Nanobody design against the protease synthase and sporulation negative regulatory protein pai 1

The surface covered by the nanobody was a mostly helical face of protease synthase and sporulation negative regulatory protein pai 1, from Bacilli. Aspartates and glutamates lay among exposed hydrophobic side chains, and the site also took in a short basic stretch. All structures and binding effects described here were computed, and none was measured.

Target sequence: MALSVKRCNLNDLDQLTEIAIETFVDTFLPNNRQKDIDQYVMNAFNSSKITDEMHNPESSFYFVFYDHELAGYLKINLGTAQTEEMGPDYLEVQRIYVRKKFQGMGIGNVLMERAVKLAQHNKKKKIWLGVWEKNVAAQIFMLNGTLKKPVHTPF

Starting nanobody: QGQLVESGGGLVQPGGSLRLSCADAGDNFYNYAMAWYRQAPGKERELVARIIVSWYTKYADFVKGRFTISRDNAKSTLYLQMNSLKPEDTAMYYCARYDRGDRDNLYWGQGTRVTVSA

Here is the predicted structure of the unmutated complex.
Amino acid sequence: MALSVKRCNLNDLDQLTEIAIETFVDTFLPNNRQKDIDQYVMNAFNSSKITDEMHNPESSFYFVFYDHELAGYLKINLGTAQTEEMGPDYLEVQRIYVRKKFQGMGIGNVLMERAVKLAQHNKKKKIWLGVWEKNVAAQIFMLNGTLKKPVHTPF
Amino acid sequence: QGQLVESGGGLVQPGGSLRLSCADAGDNFYNYAMAWYRQAPGKERELVARIIVSWYTKYADFVKGRFTISRDNAKSTLYLQMNSLKPEDTAMYYCARYDRGDRDNLYWGQGTRVTVSA
């Protein structure tokens, strides 16, 4: 069994868009109306939106592979790319998702460890996570100082 | 998992049109990515088009705007509108459903034959 993490580039656009839609729907559809989910993903995860996000130098996307199969992805934001005004000492984990097949295997922890390493590399002191407001079961971590919690899938 | 049943194939002249349908008898149609594949005699199956949710579509390069994949999630039905058909499009066309947690595991229909003949 081999886990690997890769930073995404524009050649990954289609694969990234597809896994983002898939994992969002799997996570949030059980507790939301299909119409609301469909509208949200159309606005947030269309190829133009993802392309714009990939071009932002303060945002980046990462894939995680389990035995060469795409298992999940991570989006991090720094500086003004953050979805809230948290300031220069923070790294935001905006999206962290693991495909249903690969949940319960510690892969979310691998992605969170990558986020911690990225925060250290960029001299950030804290990490925070965004929340989908209509799904109260979503796992949320706000890390103060050195405390880290694994990201759990929202099932 | 429900059975996938394709229909709408047939014999058509070059430049003609056909509309393929695929009824999914199973539950949770919206949750699945759906696709059309085709297999010409002596060749491997190849992707024609894929659709995720109600709007995200991808097409093989050979389609070149001639085909349109769509789905009616209320009717659990997948469609392929094929226009400007060429003899090279002659193949067995298959509806496929992706397991959302296993993208290498496709669930196949029985296929519908399309013949494009001068």

Residues are numbered sequentially along each chain, without an antibody numbering scheme. In the starting model, all three binding loops of the nanobody reached the target. CDR1 placed Tyr30 against target Leu29 and Asp38. CDR2 covered target Ile21 and Val41 and paired basic side chains with target Asp14 and Glu18. CDR3 formed salt bridges with target Glu18, Asp26 and Lys101. This design served as the first running best.

Variant 1. The combination p.Trp55Tyr/p.Lys58Tyr/p.Arg103Trp was predicted to impair binding severely. Binder Trp55 had rested against target Ile21, Val41, Met42 and Asn46, while binder Lys58 and Arg103 had formed salt bridges with target Asp14 and Glu18, respectively. The variant could not be placed reliably. Removing two positive charges from an acidic site may have contributed, but the swaps were not separated.

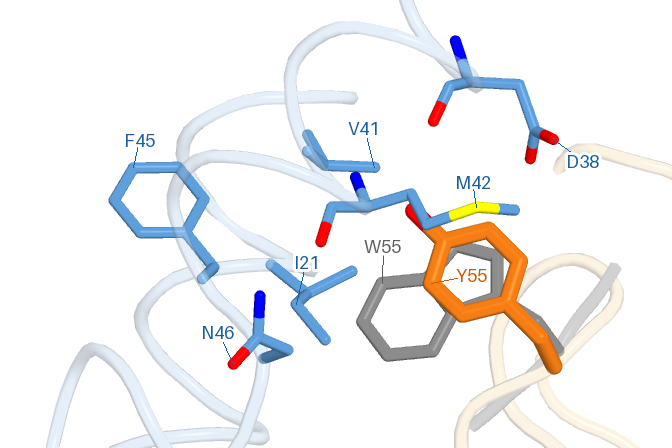
The p.Trp55Tyr swap overlaid on the earlier pose, with the old side chain gray, the new one orange and target residues, including Ile21, Val41 and Met42, blue. Dashes in these pictures mark polar contacts in a single prediction; the text goes by what most predictions agree on, which may be fewer bonds.

Variant 2. In CDR3, p.Arg100Ile was predicted to impair binding. Isoleucine kept the arginine's packing against target Glu22 and Val25 but could not replace its salt bridge to target Asp26. Elsewhere, binder Lys58 lost its bridge to target Asp14, while binder Asp104 gained one to target Lys101. Packing alone appeared to be a poor substitute for the charge pair.

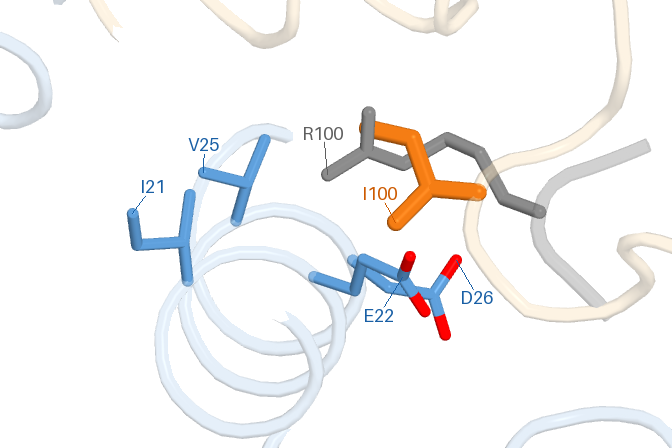
The p.Arg100Ile swap beside target Ile21, Glu22, Val25 and Asp26.

Variant 3. The CDR1 swap p.Tyr30Thr was predicted to impair binding greatly. The tyrosine had lain across target Val25, Leu29, Gln34 and Asp38 and hydrogen-bonded to Asp38. With threonine, no dependable binding arrangement emerged. Threonine also carries a hydroxyl, but was probably too short to span this patch.

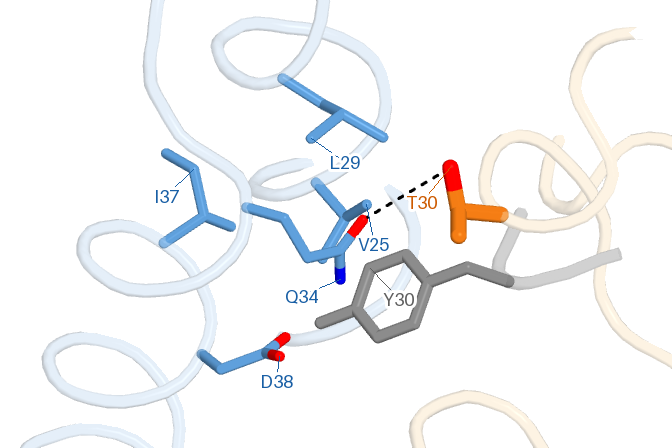
The p.Tyr30Thr swap with target Val25, Leu29, Gln34, Ile37 and Asp38.

Variant 4. A charge reversal in CDR3, p.Asp99Arg, was predicted to impair binding. The aspartate had made no stable target contact, whereas arginine formed a salt bridge with target Asp26 and approached the like-charged target Lys100. Other CDR3 contacts appeared, but binder Ile52 lost its packing against target Glu18, and binder Ser54 lost its hydrogen bonds to target Asp38. Gains in one loop seemingly came at the expense of another.

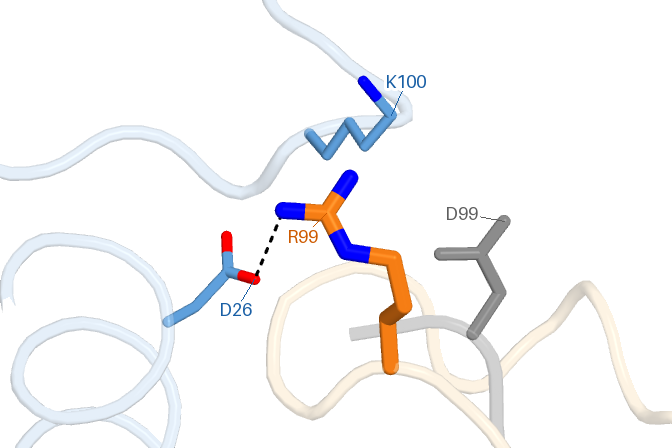
The p.Asp99Arg swap near target Asp26 and Lys100, with the old binder overlaid on the new pose.

Variant 5. With p.Tyr30Asp, binding was predicted to be strongly impaired. The ring that had covered target Val25 and Leu29 was gone, and the nanobody's position became uncertain. A short carboxylate offers little hydrophobic surface, and it may also have been repelled by target Asp38, the tyrosine's hydrogen-bond partner.

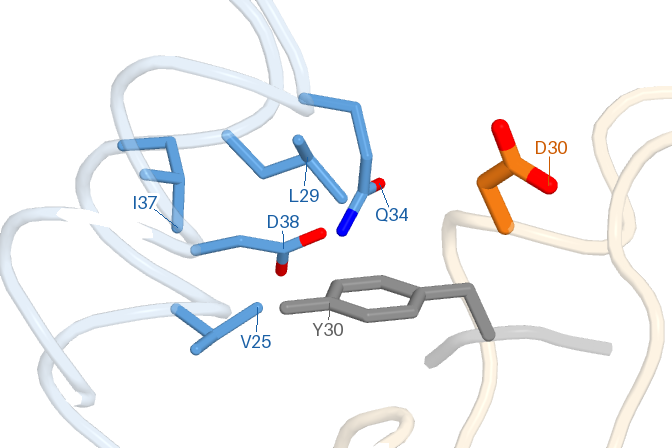
The p.Tyr30Asp swap among target Val25, Leu29, Gln34 and Asp38.

Variant 6. The swap p.Tyr30Lys was predicted to impair binding severely. Lysine could in principle have paired with target Asp38, but no credible complex was obtained. Since neither charge could stand in for tyrosine, the loss of its broad ring and hydrogen bond was a likelier explanation than charge alone.

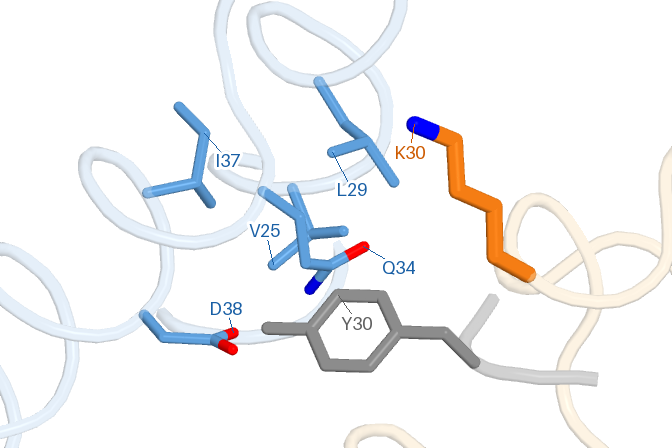
The p.Tyr30Lys swap shown with target Leu29, Gln34, Ile37 and Asp38.

Variant 7. In CDR2, p.Tyr56Phe was predicted to leave binding essentially unchanged. Phenylalanine sat against target Thr17, Glu18 and Ile21 just as tyrosine had, and CDR3 picked up contacts with target Lys101. The hydroxyl therefore seemed dispensable in this background. The swap was not kept, and the starting design remained the running best.

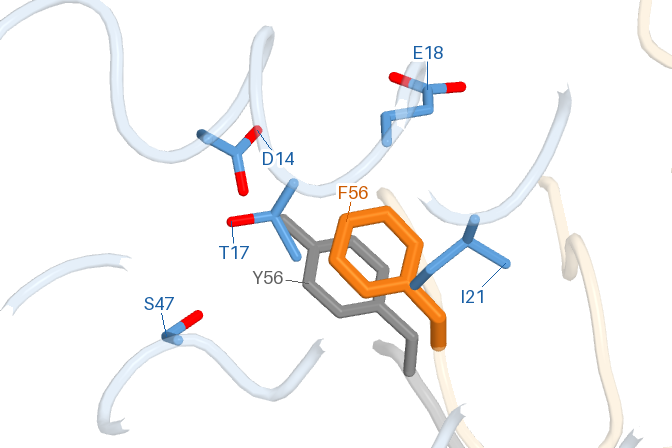
The p.Tyr56Phe swap next to target Thr17, Glu18 and Ile21.

Variant 8. Together, p.Ile52Asn/p.Arg100Lys/p.Gly101Asn were predicted to impair binding greatly. Binder Ile52 had leaned on target Glu18, binder Arg100 had bridged to target Asp26, and binder Gly101 had only grazed target Glu22, Arg99 and Lys101. The new contacts could not be established. Lost packing, a shorter basic side chain and reduced loop flexibility were all possible causes.

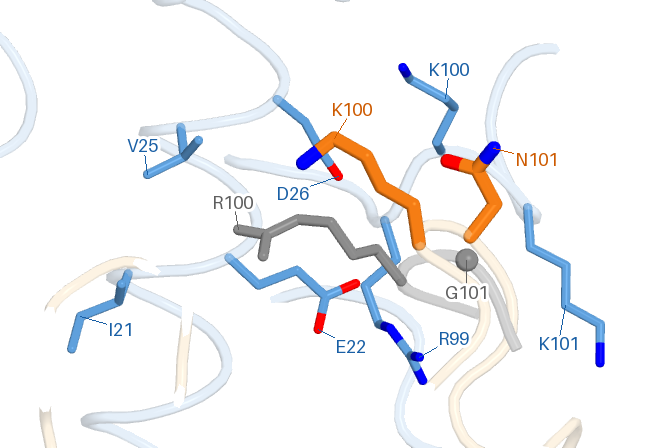
The p.Arg100Lys/p.Gly101Asn swaps overlaid on the earlier pose, near target Glu22, Asp26, Arg99 and Lys101.

Variant 9. The set p.Tyr30Arg/p.Arg100Asn/p.Asp102Ser was predicted to impair binding strongly. It removed the CDR1 tyrosine along with the CDR3 charges that had paired with target Asp26 and Lys101, and yielded no trustworthy pose. Earlier single swaps suggested that losing the tyrosine could have been enough, although this variant did not isolate it.

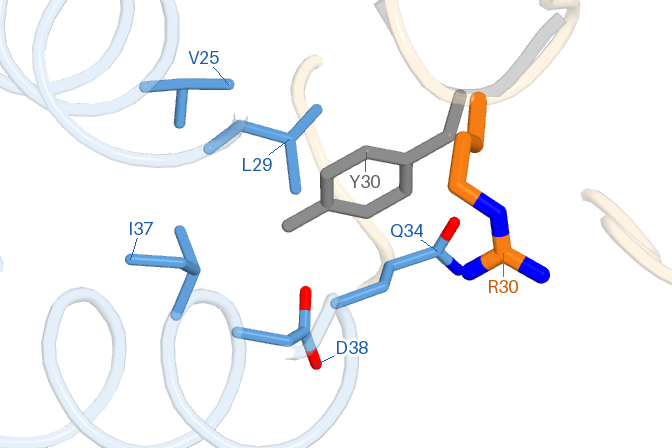
The p.Tyr30Arg swap overlaid on the earlier pose, with target Val25, Leu29, Gln34 and Asp38.

Variant 10. Lengthening an acidic CDR3 side chain by p.Asp102Glu was predicted to impair binding. The aspartate had formed a salt bridge with target Lys101 despite lying near target Glu69. Glutamate still touched that lysine but made no bridge, and binder Ser54 lost its backbone hydrogen bond to target Asp38. The charge pair apparently depended on side-chain length.

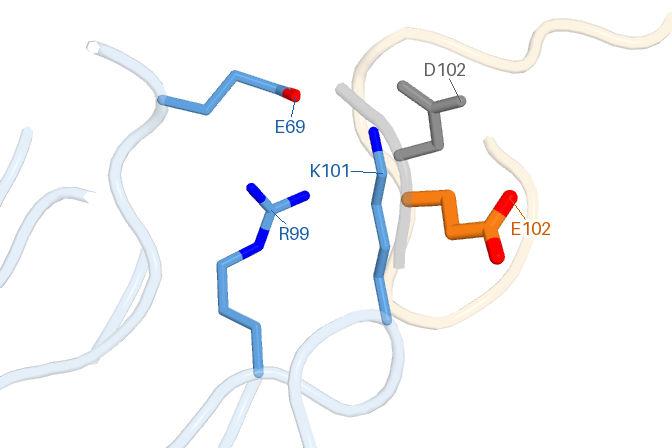
The p.Asp102Glu swap beside target Glu69, Arg99 and Lys101.

Variant 11. The CDR2 swap p.Trp55Val was predicted to improve binding, and this variant became the running best. Tryptophan had touched target Ile21, Val41, Met42 and Asn46, while valine fitted against target Asp38 and Val41. Binder Tyr30 gained packing with target Ile37 and a hydrogen bond to the backbone of target Gln34, and binder Asn31 reached target Leu29. Binder Val53 left target Ile21, and binder Arg100 lost its packing but kept its salt bridge. The smaller side chain may have let CDR1 settle closer to the target.

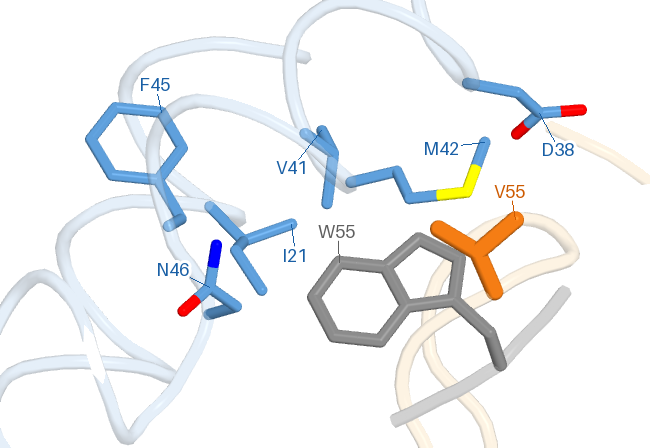
The p.Trp55Val swap with target Ile21, Asp38, Val41, Met42 and Asn46.

Variant 12. Added to the Val55 design, p.Arg50Ser/p.Arg100Lys/p.Asp104Gly was predicted to impair binding severely. Binder Arg50 and Arg100 had paired with target Glu18 and Asp26, respectively, and binder Asp104 had sat near the like-charged target Glu69. No reliable placement was found. Any relief of that repulsion was presumably outweighed by lost or altered salt bridges, or by a looser loop.

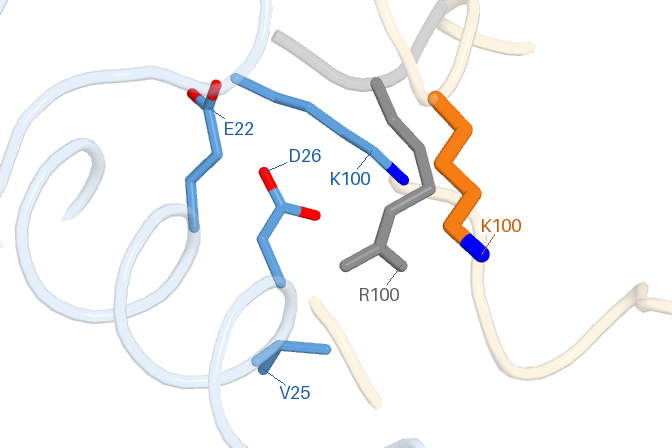
The p.Arg100Lys swap overlaid on the earlier pose, near target Glu22, Val25, Asp26 and Lys100.

Variant 13. With p.Val53Ile/p.Val55Lys/p.Asp102Gln, binding was predicted to be greatly impaired. Both binder valines had touched target Val41, and binder Asp102 had bridged to target Lys101. The resulting pose was too uncertain to read. Extra bulk and charge at a hydrophobic patch, or loss of the CDR3 charge pair, could each have contributed.

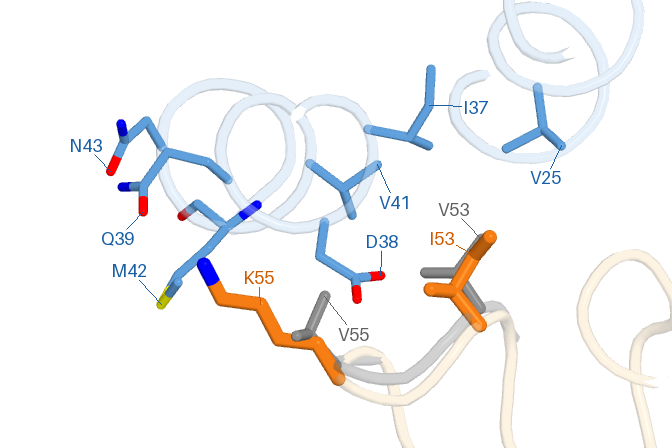
The p.Val53Ile/p.Val55Lys swaps overlaid on the earlier pose, with target Val25, Asp38, Val41 and Met42.

Variant 14. The combination p.Arg50Lys/p.Lys58Tyr/p.Asp104Glu was predicted to improve binding, and all three swaps joined Val55 in the running best. Binder Lys50 kept the salt bridge to target Glu18 and added packing against it. Binder Tyr58 still touched target Asp14 without the former salt bridge, and binder Glu104 came to rest against target Glu69 despite their like charges. Binder Gly101 gained a backbone-to-backbone hydrogen bond with target Lys101, while binder Arg103 lost its contacts with target Glu18 and Arg99. A closer fit may have outweighed the lost charge pairs, but no single swap could be credited.

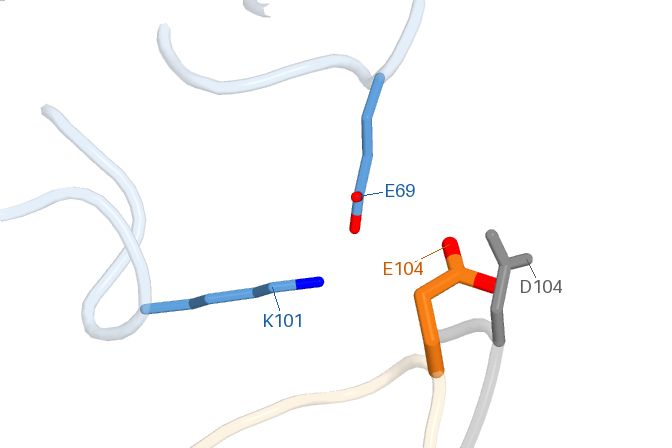
The p.Asp104Glu swap beside target Glu69 and Lys101.

Variant 15. In this new background, p.Tyr30Asp was predicted to impair binding strongly. Tyrosine had touched target Leu29 and hydrogen-bonded to target Gln34 and Asp38, whereas aspartate held no lasting contact. Although binder Tyr32 reached target Glu22, binder Val53 lost target Val25 and binder Ser54 lost its hydrogen bonds to target Asp38. The tyrosine thus seemed to help hold CDR2 in place too.

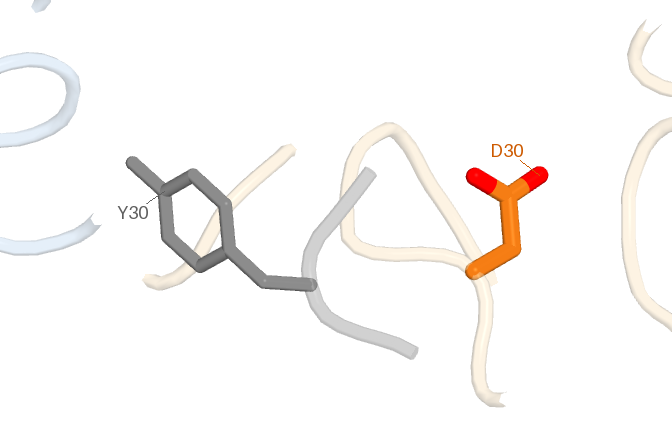
The p.Tyr30Asp swap with the old binder overlaid on the new pose and no target residue near enough to draw.

Variant 16. In CDR2, p.Ser54Tyr was predicted to impair binding severely. Serine had hydrogen-bonded to target Asp38 through both its backbone and its side chain, and the variant gave no convincing complex. A bulky ring probably could not fit where the loop ran so close to the helix.

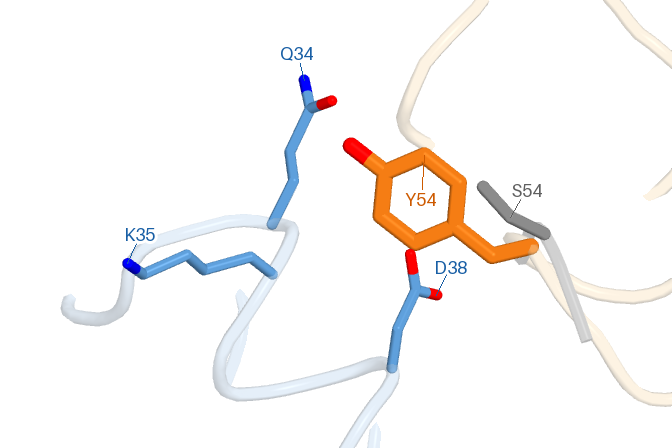
The p.Ser54Tyr swap overlaid on the earlier pose, near target Gln34, Lys35 and Asp38.

Variant 17. The swap p.Tyr30Leu was predicted to impair binding greatly. Leucine could not supply the tyrosine's flat ring or its hydrogen bonds to target Gln34 and Asp38, and the nanobody's placement was unresolved. Hydrophobicity alone appeared insufficient. Phenylalanine was not tried here, so the roles of ring and hydroxyl remained unseparated.

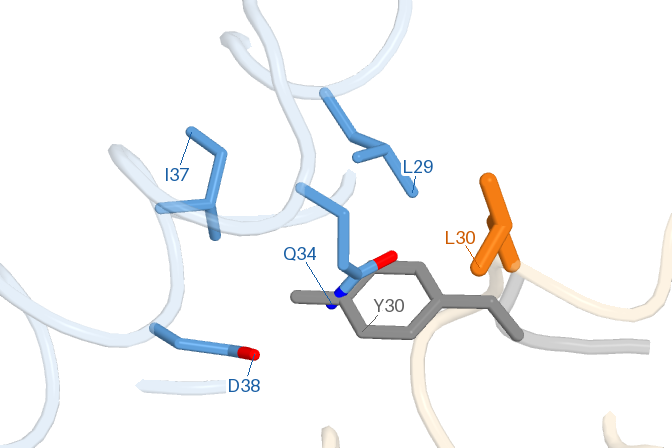
The p.Tyr30Leu swap with target Leu29, Gln34, Ile37 and Asp38.

The best design overall was variant 14, carrying p.Arg50Lys/p.Trp55Val/p.Lys58Tyr/p.Asp104Glu. It was predicted to bind better than the starting nanobody, and its interface was modelled with moderate confidence.

Final nanobody: QGQLVESGGGLVQPGGSLRLSCADAGDNFYNYAMAWYRQAPGKERELVAKIIVSVYTYYADFVKGRFTISRDNAKSTLYLQMNSLKPEDTAMYYCARYDRGDRENLYWGQGTRVTVSA

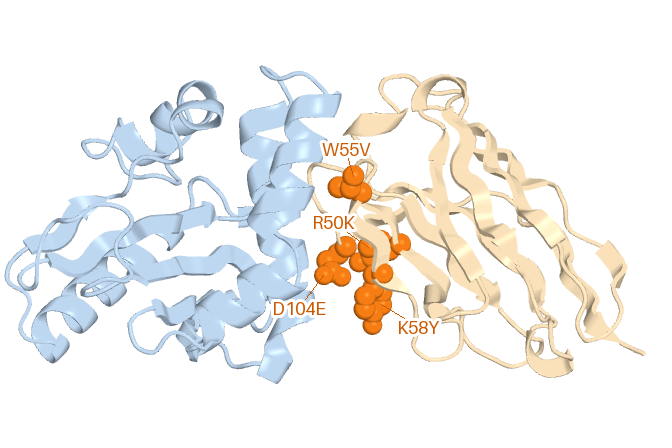
The whole final complex, with the target pale blue, the binder pale orange and the side chains that differ from the start as orange spheres.

The predictions favored, above all, a binder that engaged target Asp38 from two loops. Binder Tyr30 combined packing against target Leu29 with hydrogen bonds to target Gln34 and Asp38, while the small, polar binder Ser54 bonded to the same aspartate. Nearby, compact valine was preferred to tryptophan at binder position 55. Binder Ile52, Val53 and an aromatic ring at position 56, tyrosine or phenylalanine where tested, covered the hydrophobic surface around target Ile21, Val25 and Val41.

Around that core, the predictions favored well-placed charges: a basic residue at binder position 50 for target Glu18, arginine at binder position 100 for target Asp26, and aspartate at binder position 102 for target Lys101. Binder Arg103 also paired with target Glu22 in the final model. Binder Lys50, Tyr58 and Glu104 were supported only as a set. On the binder, the changes to avoid were replacing Tyr30, putting a bulky ring at position 54, trading Arg100 for a hydrophobic residue, lengthening Asp102, and adding a CDR3 salt bridge at the cost of CDR2's contacts.